# Side-chain swaps in a nanobody against a PaaI family thioesterase

The target is a PaaI family thioesterase from Paracoccaceae: MTLATPPVTPPAPTPDMRGFGDYVGTRTIAIRPNWGLVELDLDAWHLNGIPTVHGGVLLTLLDHACGAALTHGSDKALGRAAVTLSLNASFVRGVTGGKIFGIGTCVKRGRSIAFCDAQVEDETGRLIAKASGSFKMMK

The starting nanobody, numbered sequentially along its chain, is: QVQLVESGGGLVQPGRSLRLSCAASGYTFDLNRVAWYRQAPGKQRELVASIYGDDYTKYADSVKGRFTISRDNGKNTVYLQMNSLKPEDTAVYYCNVRSNDYWGQGTQVTVSS

In silico complex, binder last:
Amino acid sequence: MTLATPPVTPPAPTPDMRGFGDYVGTRTIAIRPNWGLVELDLDAWHLNGIPTVHGGVLLTLLDHACGAALTHGSDKALGRAAVTLSLNASFVRGVTGGKIFGIGTCVKRGRSIAFCDAQVEDETGRLIAKASGSFKMMK
Amino acid sequence: QVQLVESGGGLVQPGRSLRLSCAASGYTFDLNRVAWYRQAPGKQRELVASIYGDDYTKYADSVKGRFTISRDNGKNTVYLQMNSLKPEDTAVYYCNVRSNDYWGQGTQVTVSS
Repeated sequence: MTLATPPVTPPAPTPDMRGFGDYVGTRTIAIRPNWGLVELDLDAWHLNGIPTVHGGVLLTLLDHACGAALTHGSDKALGRAAVTLSLNASFVRGVTGGKIFGIGTCVKRGRSIAFCDAQVEDETGRLIAKASGSFKMMK
Repeated sequence: QVQLVESGGGLVQPGRSLRLSCAASGYTFDLNRVAWYRQAPGKQRELVASIYGDDYTKYADSVKGRFTISRDNGKNTVYLQMNSLKPEDTAVYYCNVRSNDYWGQGTQVTVSS
């Protein structure tokens, strides 16, 4: 049995799981004011049929990085501080393995809406993907 | 206009230390990725060390435990402390920001007995 295919019946998220991000395997490495660093160890199940990393996986990492950038100084845990309103991404370079990093920056934090940029890099600093988005700040 | 200037290279005997500096103008390092690469004659440029934020660092296996990357936010400068130098460390060392976008001119490190 390989890890290239998900289980026939994936485990249901528990109430305390972060949910989809934990299923994908994205991990917060560091959070600073208006900045976040997230990583993902690529495995075969992250790839599309080409193969290269699936665009949905890159979007998950970009979204997580934005969320990390919004979390510092919040009373709320990561994943509960904001919800995504928009995320516009460009996928610049393929990658098939190794570790990739999402780097998020909050460029504007309003009372209700925040705006973030994010990018994904490989271990050598080559750009894999980039995005900008808007986020509703949760009370 | 972004300019990166490396300094601190030189000729040293094996087992000695050097500290390289990378100073920026037109660019603030802040929490952004900065990396040191090296290129020996006839070889491809290779990643030596990188830093994200203020303390998340990565190193090539060949330099782990001997080299340390750091940044000084007050001086807008990134450093590479190179201890226990070996002849294999002989190369031109470059600092780099933003993937392949901005490179310094390089500083020569020569380790010879």

All structures and outcomes here are model predictions, and experiments might show something different.

## p.Ser99Val

In the binder's CDR3, Ser99 hydrogen-bonds to the backbone of target Gly125 and Leu127 and rests against Arg126. How does a valine candidate fare against the baseline, our starting design?

It is predicted to fare worse, and no reliable pose emerges. Valine has no hydroxyl, which this version of the interface may need.

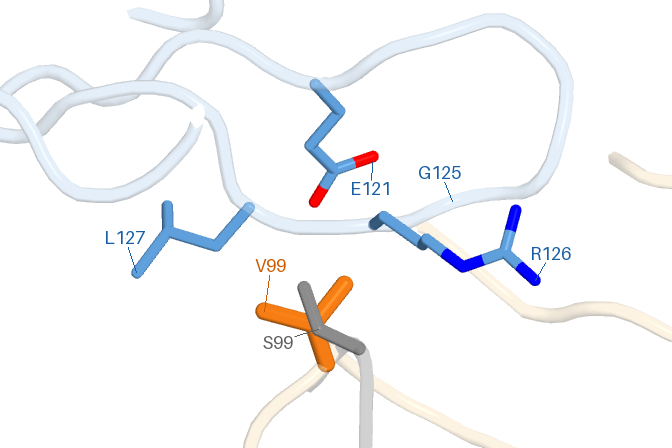
The p.Ser99Val swap near target Glu121, Gly125, Arg126 and Leu127, with the old side chain gray, the new one orange and target residues blue. Here and below, any dashes link polar atoms that lie close in one sampled model; only those that persist from model to model count as bonds in the text.

## p.Arg33Gln/p.Asp54Tyr/p.Ser99Thr

Besides Ser99, this candidate changes CDR1's Arg33, which pairs with target Glu121 and contacts Thr124 and Gly125, and CDR2's Asp54, which pairs with target Arg32. Does predicted binding go down?

Yes, it goes down, and the placement is uncertain. Threonine keeps a hydroxyl, but neutral glutamine and tyrosine cannot form salt bridges, a plausible cost.

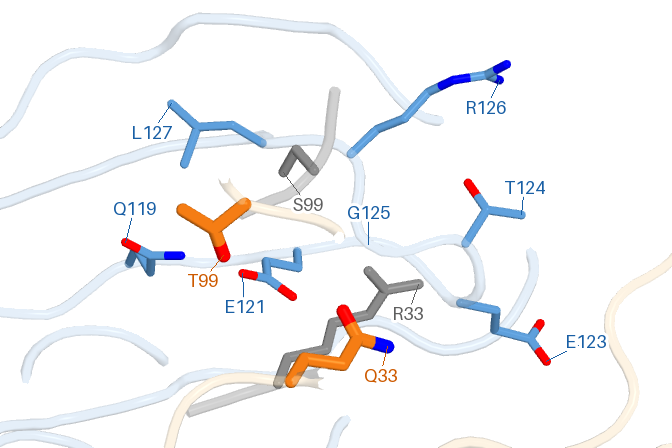
The p.Ser99Thr and p.Arg33Gln swaps, with target Gln119, Glu121 and Glu123 through Leu127.

## p.Leu31Ile/p.Arg33Thr/p.Lys58Tyr

Binder Leu31 lies against target Trp35, Arg33 pairs with Glu121, and CDR2's Lys58 grazes target Lys99 and Phe101. Does replacing all three impair binding?

Yes, predicted binding is impaired, with no dependable pose. Losing Arg33's charge is again a suspect, though it is never tested alone.

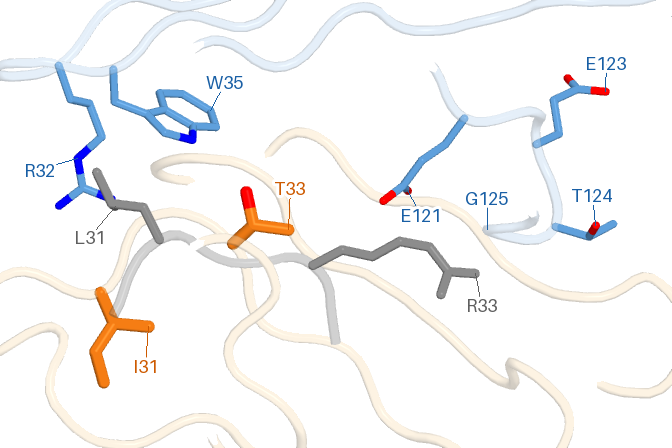
The p.Arg33Thr and p.Leu31Ile swaps, with target Arg32, Trp35, Glu121 and Thr124.

## p.Lys58Arg/p.Asn100Glu

Binder Lys58 only brushes target Lys99 and Phe101, while CDR3's Asn100 hardly reaches target Arg126. Is this candidate a worse binder than the baseline?

No, it is predicted to bind better and becomes the baseline. Arg58 lies against target Phe101 and forms a salt bridge with Glu123, while Glu100 pairs with target Arg93. Binder Arg33 lets go of Thr124 and Gly125. Matching charges at marginal positions probably helps, though the swaps' shares cannot be separated.

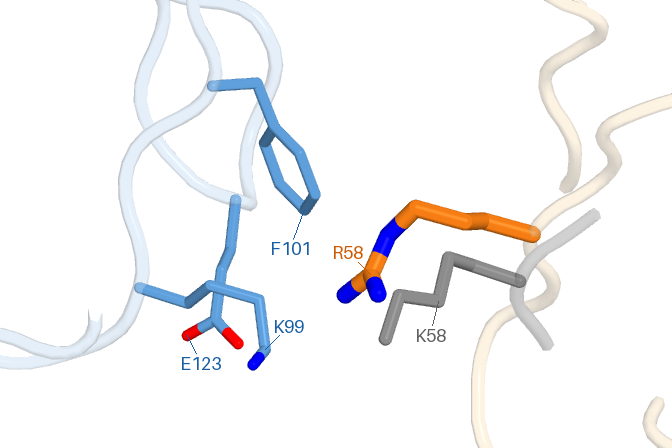
The p.Lys58Arg swap, with target Lys99, Phe101 and Glu123.

## p.Asp30Gly/p.Leu31Asn/p.Ser99Val

In this baseline, binder Asp30 has no lasting contact, Leu31 touches target Arg32 and Trp35, and Ser99 hydrogen-bonds to target Glu121. How does this combination compare?

It fares far better in the prediction, and all three swaps carry forward. Asn31 keeps leucine's neighbors and adds a backbone hydrogen bond with Trp35. Val99 nestles against target Gln119, Glu121 and Leu127, with a backbone hydrogen bond to Gln119.

Elsewhere, binder Glu100 bonds to Leu127's backbone, Arg58 trades its salt bridge for packing and a backbone bond with Glu123, and Tyr37 releases Thr124. Valine alone hurt the starting design, so either its value depends on its surroundings or its companions supply the gain.

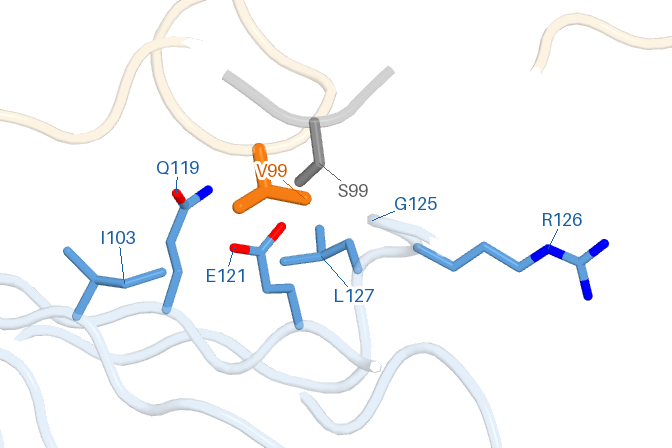
The p.Ser99Val swap, with target Ile103, Gln119, Glu121 and Leu127.

## p.Asp54Glu/p.Val99Ala

Binder Asp54 pairs with target Arg32, and Val99 sits against Gln119, Glu121 and Leu127. With the first lengthened and the second trimmed, does predicted binding fall?

Yes, it falls sharply. Glu54 scarcely reaches Arg32, Ala99 retains only Leu127, and binder Arg58 loses Glu123. Keeping a charge or a nonpolar character seems insufficient when the size changes.

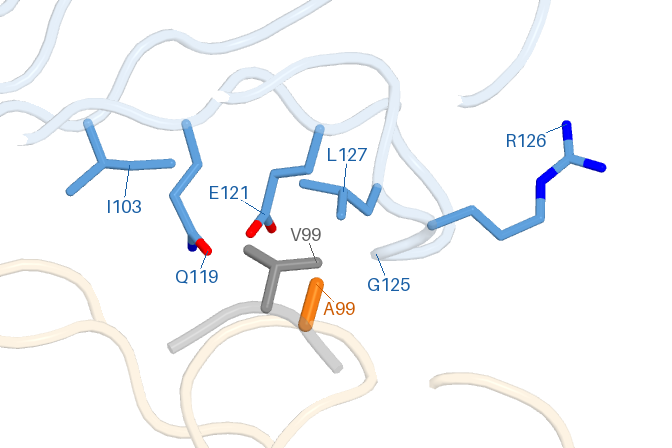
The p.Val99Ala swap, with target Gln119, Glu121 and Leu127.

## p.Arg58Phe

Binder Arg58 leans on target Phe101 and Glu123 and hydrogen-bonds to the latter's backbone. Does phenylalanine impair binding?

Yes, predicted binding is badly impaired. Phe58 finds no stable partner, and binder Val99 loses its bond to Gln119. A ring might seem suited to Phe101, but this spot apparently favors arginine's flexible reach and hydrogen-bond donors.

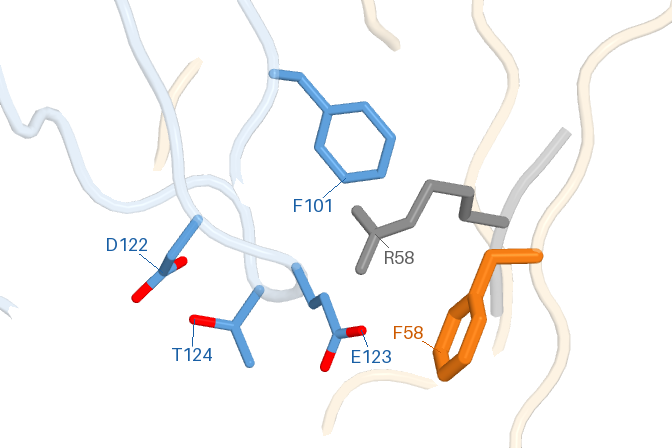
The p.Arg58Phe swap, with target Phe101, Asp122, Glu123 and Thr124.

## p.Tyr52Phe/p.Tyr56Trp/p.Val99Asp

In CDR2, Tyr52 covers target Trp35, Leu37 and Ile103 and hydrogen-bonds to Glu121, while Tyr56 lies on Ile29 and Leu37. Binder Val99 also touches Glu121. Is this candidate a worse binder?

Yes, it is predicted to bind far worse, without a trustworthy pose. Asp99 would bring negative charge near Glu121, but the missing hydroxyl at 52 or the larger ring at 56 could also be responsible.

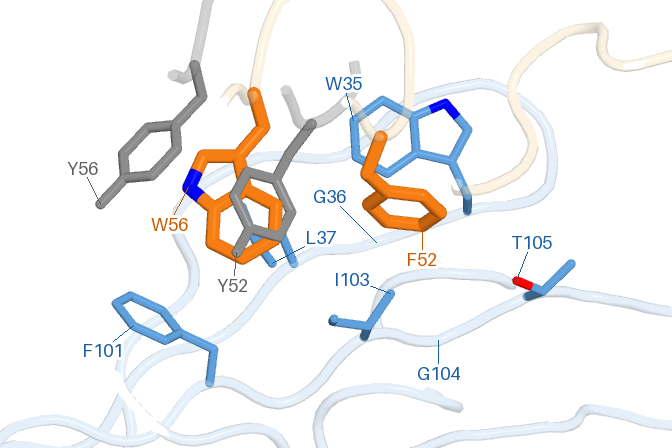
The p.Tyr52Phe and p.Tyr56Trp swaps, with target Trp35, Leu37, Phe101 and Ile103.

## p.Tyr52Phe

Here the binder keeps the ring that covers target Trp35, Leu37 and Ile103, losing only the hydroxyl directed at Glu121. How does it fare against the baseline?

It is predicted to fare far worse, and cannot be placed with confidence. This isolated swap suggests that the hydrogen bond to Glu121 is an anchor that ring packing cannot replace.

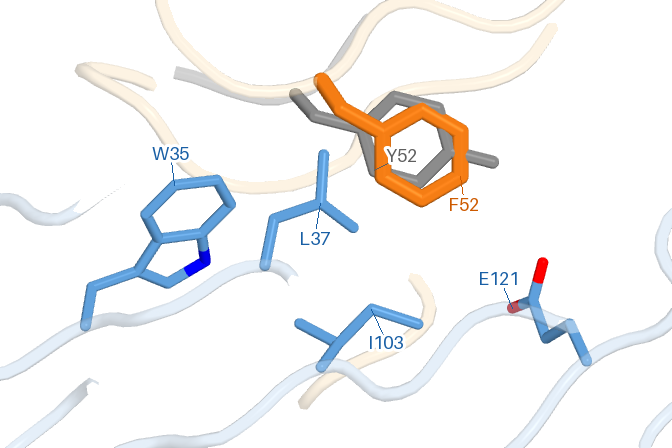
The p.Tyr52Phe swap, with target Trp35, Leu37, Ile103 and Glu121.

## p.Asn32Asp/p.Val99Ser/p.Glu100Pro

Binder Asn32 skims target Trp35 and Thr105, Val99 contacts Gln119, Glu121 and Leu127, and Glu100 holds Arg93 and Leu127. Does predicted binding decline after these swaps?

Yes, steeply, and the pose is unresolved. Proline removes a charge and constrains the backbone, while serine offers less nonpolar surface than valine. Either could unsettle CDR3, and Asp32 may contribute.

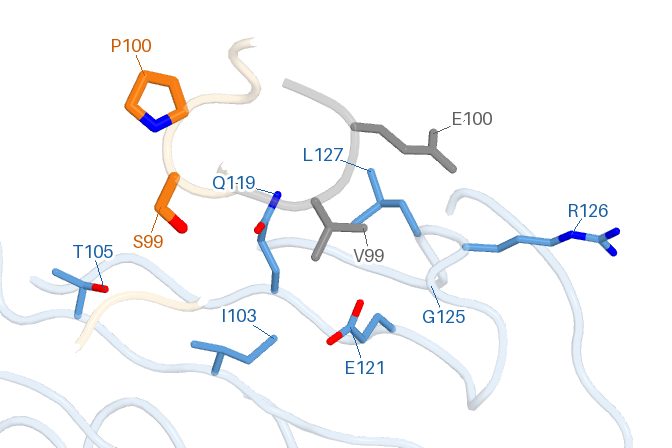
The p.Val99Ser and p.Glu100Pro swaps overlaid on the baseline pose, with target Gln119, Glu121, Arg126 and Leu127.

## p.Tyr52Phe/p.Tyr56Pro

Binder Tyr52 bonds to target Glu121, and Tyr56 shields Ile29 and Leu37. Does changing both impair binding?

Yes, the predicted impairment is severe, and no convincing pose appears. Phe52 alone already does this, so we learn little about proline at 56.

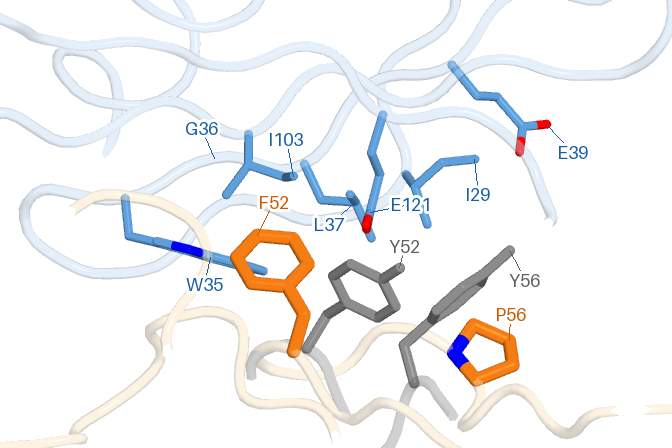
The p.Tyr52Phe and p.Tyr56Pro swaps overlaid on the baseline pose, with target Ile29, Trp35, Leu37 and Glu121.

## p.Arg98Leu/p.Val99Tyr

In CDR3, Arg98 rests on target Gln119, and Val99 contacts Gln119, Glu121 and Leu127. Is the binder worse with leucine and tyrosine here?

Yes, it is expected to bind far worse. Leu98 makes no lasting contact. Tyr99 keeps valine's neighbors and hydrogen-bonds to Glu121, but lacks the backbone bond to Gln119. Binder Arg58 gains a salt bridge with Glu121, while Tyr52 leaves Leu37. The larger ring may disturb the fit, though losing Arg98 could matter as much.

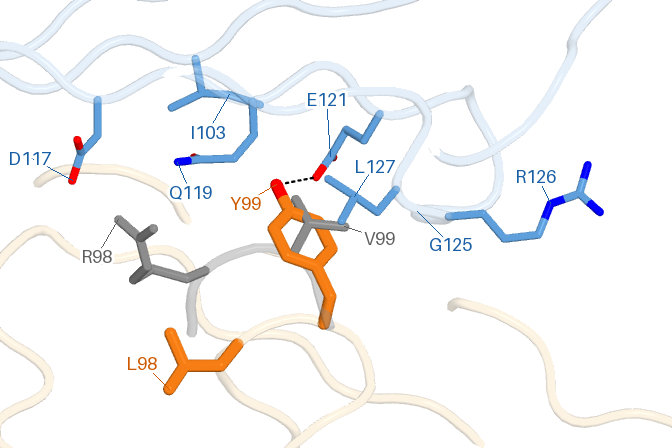
The p.Val99Tyr and p.Arg98Leu swaps, with target Asp117, Gln119, Glu121 and Leu127.

## p.Gly53Gln/p.Tyr56Phe

Binder Gly53 makes glancing contact with target Trp35, and Tyr56 lies on Ile29 and Leu37. How does this candidate compare with the baseline?

It is predicted to fare worse. Gln53 presses against target Arg32 and Trp35, and Phe56 touches Ile29 and Ala30 but leaves Leu37. Binder Arg58 gains a salt bridge with Glu121, yet Asp54 loses its own with Arg32, perhaps displaced by the added side chain.

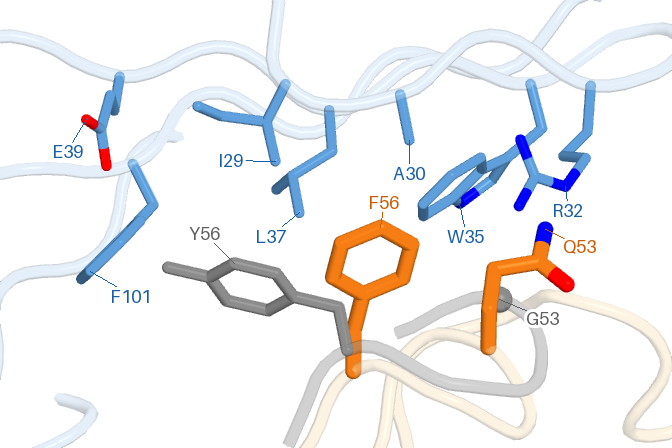
The p.Tyr56Phe and p.Gly53Gln swaps, with target Ile29, Ala30, Arg32, Trp35 and Leu37.

## p.Gly53Ser/p.Asp54Val

Binder Gly53 just reaches target Trp35, and Asp54 pairs with Arg32. Does predicted binding drop with serine and valine?

Yes, it drops a long way, leaving no credible pose. Valine cannot pair with arginine, and serine may restrict a turn that benefits from glycine's flexibility.

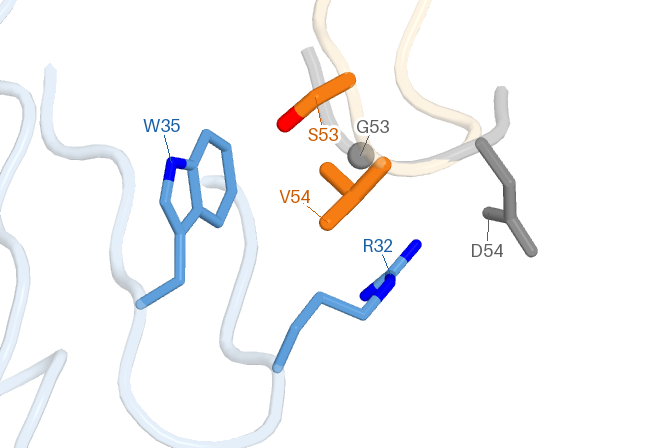
The p.Asp54Val and p.Gly53Ser swaps, with target Arg32 and Trp35.

## p.Asp101Asn

CDR3's Asp101 has only a faint contact with target Gln119. Does its neutral counterpart impair binding?

Yes, predicted binding is greatly impaired. Asn101 has no consistent contact, and binder Arg33 loses its salt bridge with target Glu121, turning to Thr124 and Gly125. Asp101's own contact hardly explains this; its charge may help organize the binder's loops.

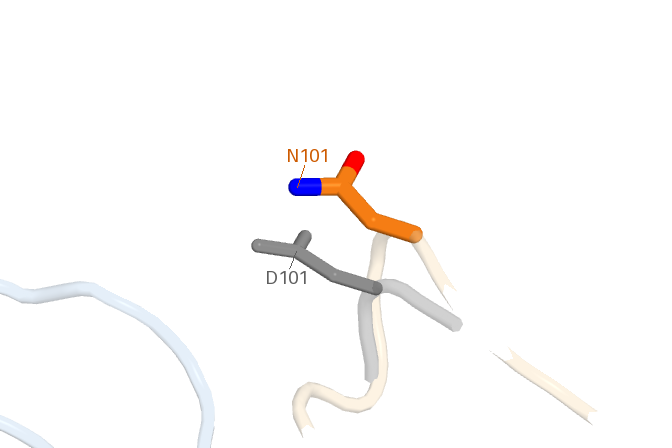
The p.Asp101Asn swap, with the old binder overlaid on the new pose and no target residue near enough to draw.

## p.Phe29Leu

CDR1's Phe29 has no persistent contact with the target. Is the leucine candidate a worse binder than the baseline?

No, it is predicted to bind better and becomes the baseline. Leu29 also stays clear of the target, and binder Arg33 stops packing against Glu121 while keeping the salt bridge. The contacts do not explain the gain; CDR1 may settle differently.

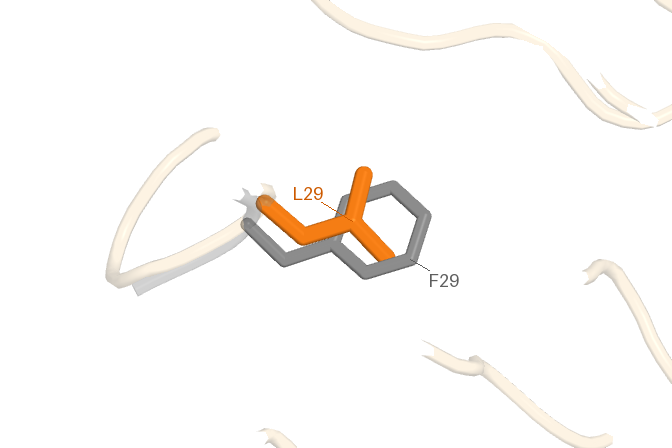
The p.Phe29Leu swap, with no target residue near enough to draw.

## p.Tyr52Leu/p.Arg58Gln/p.Arg98Tyr

Binder Tyr52 bonds to target Glu121, and Arg58 holds Phe101 and Glu123. In this baseline, Arg98 hydrogen-bonds to target Thr105, pairs with Asp117 and rests on Gln119. How does replacing all three fare?

The prediction is far worse, with no reliable placement. Removing Tyr52's hydroxyl could suffice, and both arginines' charges go with it.

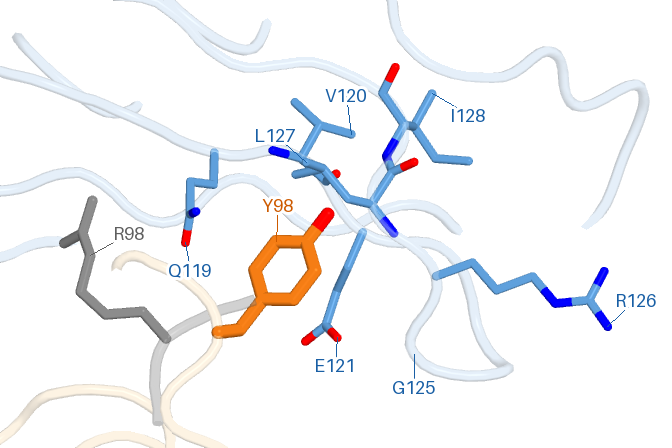
The p.Arg98Tyr swap overlaid on the baseline pose, with target Gln119, Glu121, Arg126 and Leu127.

## What this target wants from a binder

The best design carries p.Phe29Leu/p.Asp30Gly/p.Leu31Asn/p.Lys58Arg/p.Ser99Val/p.Asn100Glu. It has a confidently modelled interface and is predicted to bind far better than the start.

Its sequence is: QVQLVESGGGLVQPGRSLRLSCAASGYTLGNNRVAWYRQAPGKQRELVASIYGDDYTRYADSVKGRFTISRDNGKNTVYLQMNSLKPEDTAVYYCNVRVEDYWGQGTQVTVSS

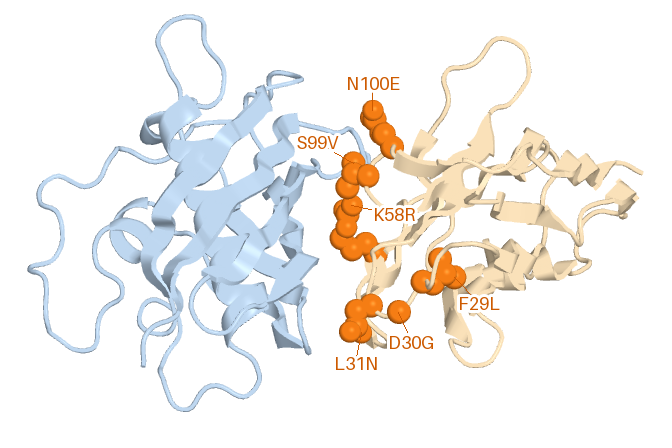
The final complex, with the target pale blue, the binder pale orange and side chains that differ from the start as orange spheres.

The predictions favor an interface centered on target Glu121, met by binder Arg33's positive charge and Tyr52's hydroxyl. The rings of binder Tyr52 and Tyr56 cover the nonpolar patch of target Ile29, Trp35, Leu37 and Ile103, with Asn31 beside Trp35 and compact Val99 against Gln119 and Leu127. Framework Tyr37 and Leu47 meet target Gly125 and Thr124.

Around this center, they favor aspartates at binder 54 and 55 for target Arg32, arginine at 58 for Phe101 and Glu123, arginine at 98 for Asp117, and glutamate at 100 for Arg93. Binder Leu29 and Asp101 are also preferred, probably for indirect reasons.

The clearest things to avoid are removing Tyr52's hydroxyl, putting phenylalanine at 58 and neutralizing Asp101, each costly alone in the predictions. Replacing binder Arg33 or Asp54, enlarging Gly53 and resizing Val99 also look unfavorable, though that evidence comes only from combined swaps.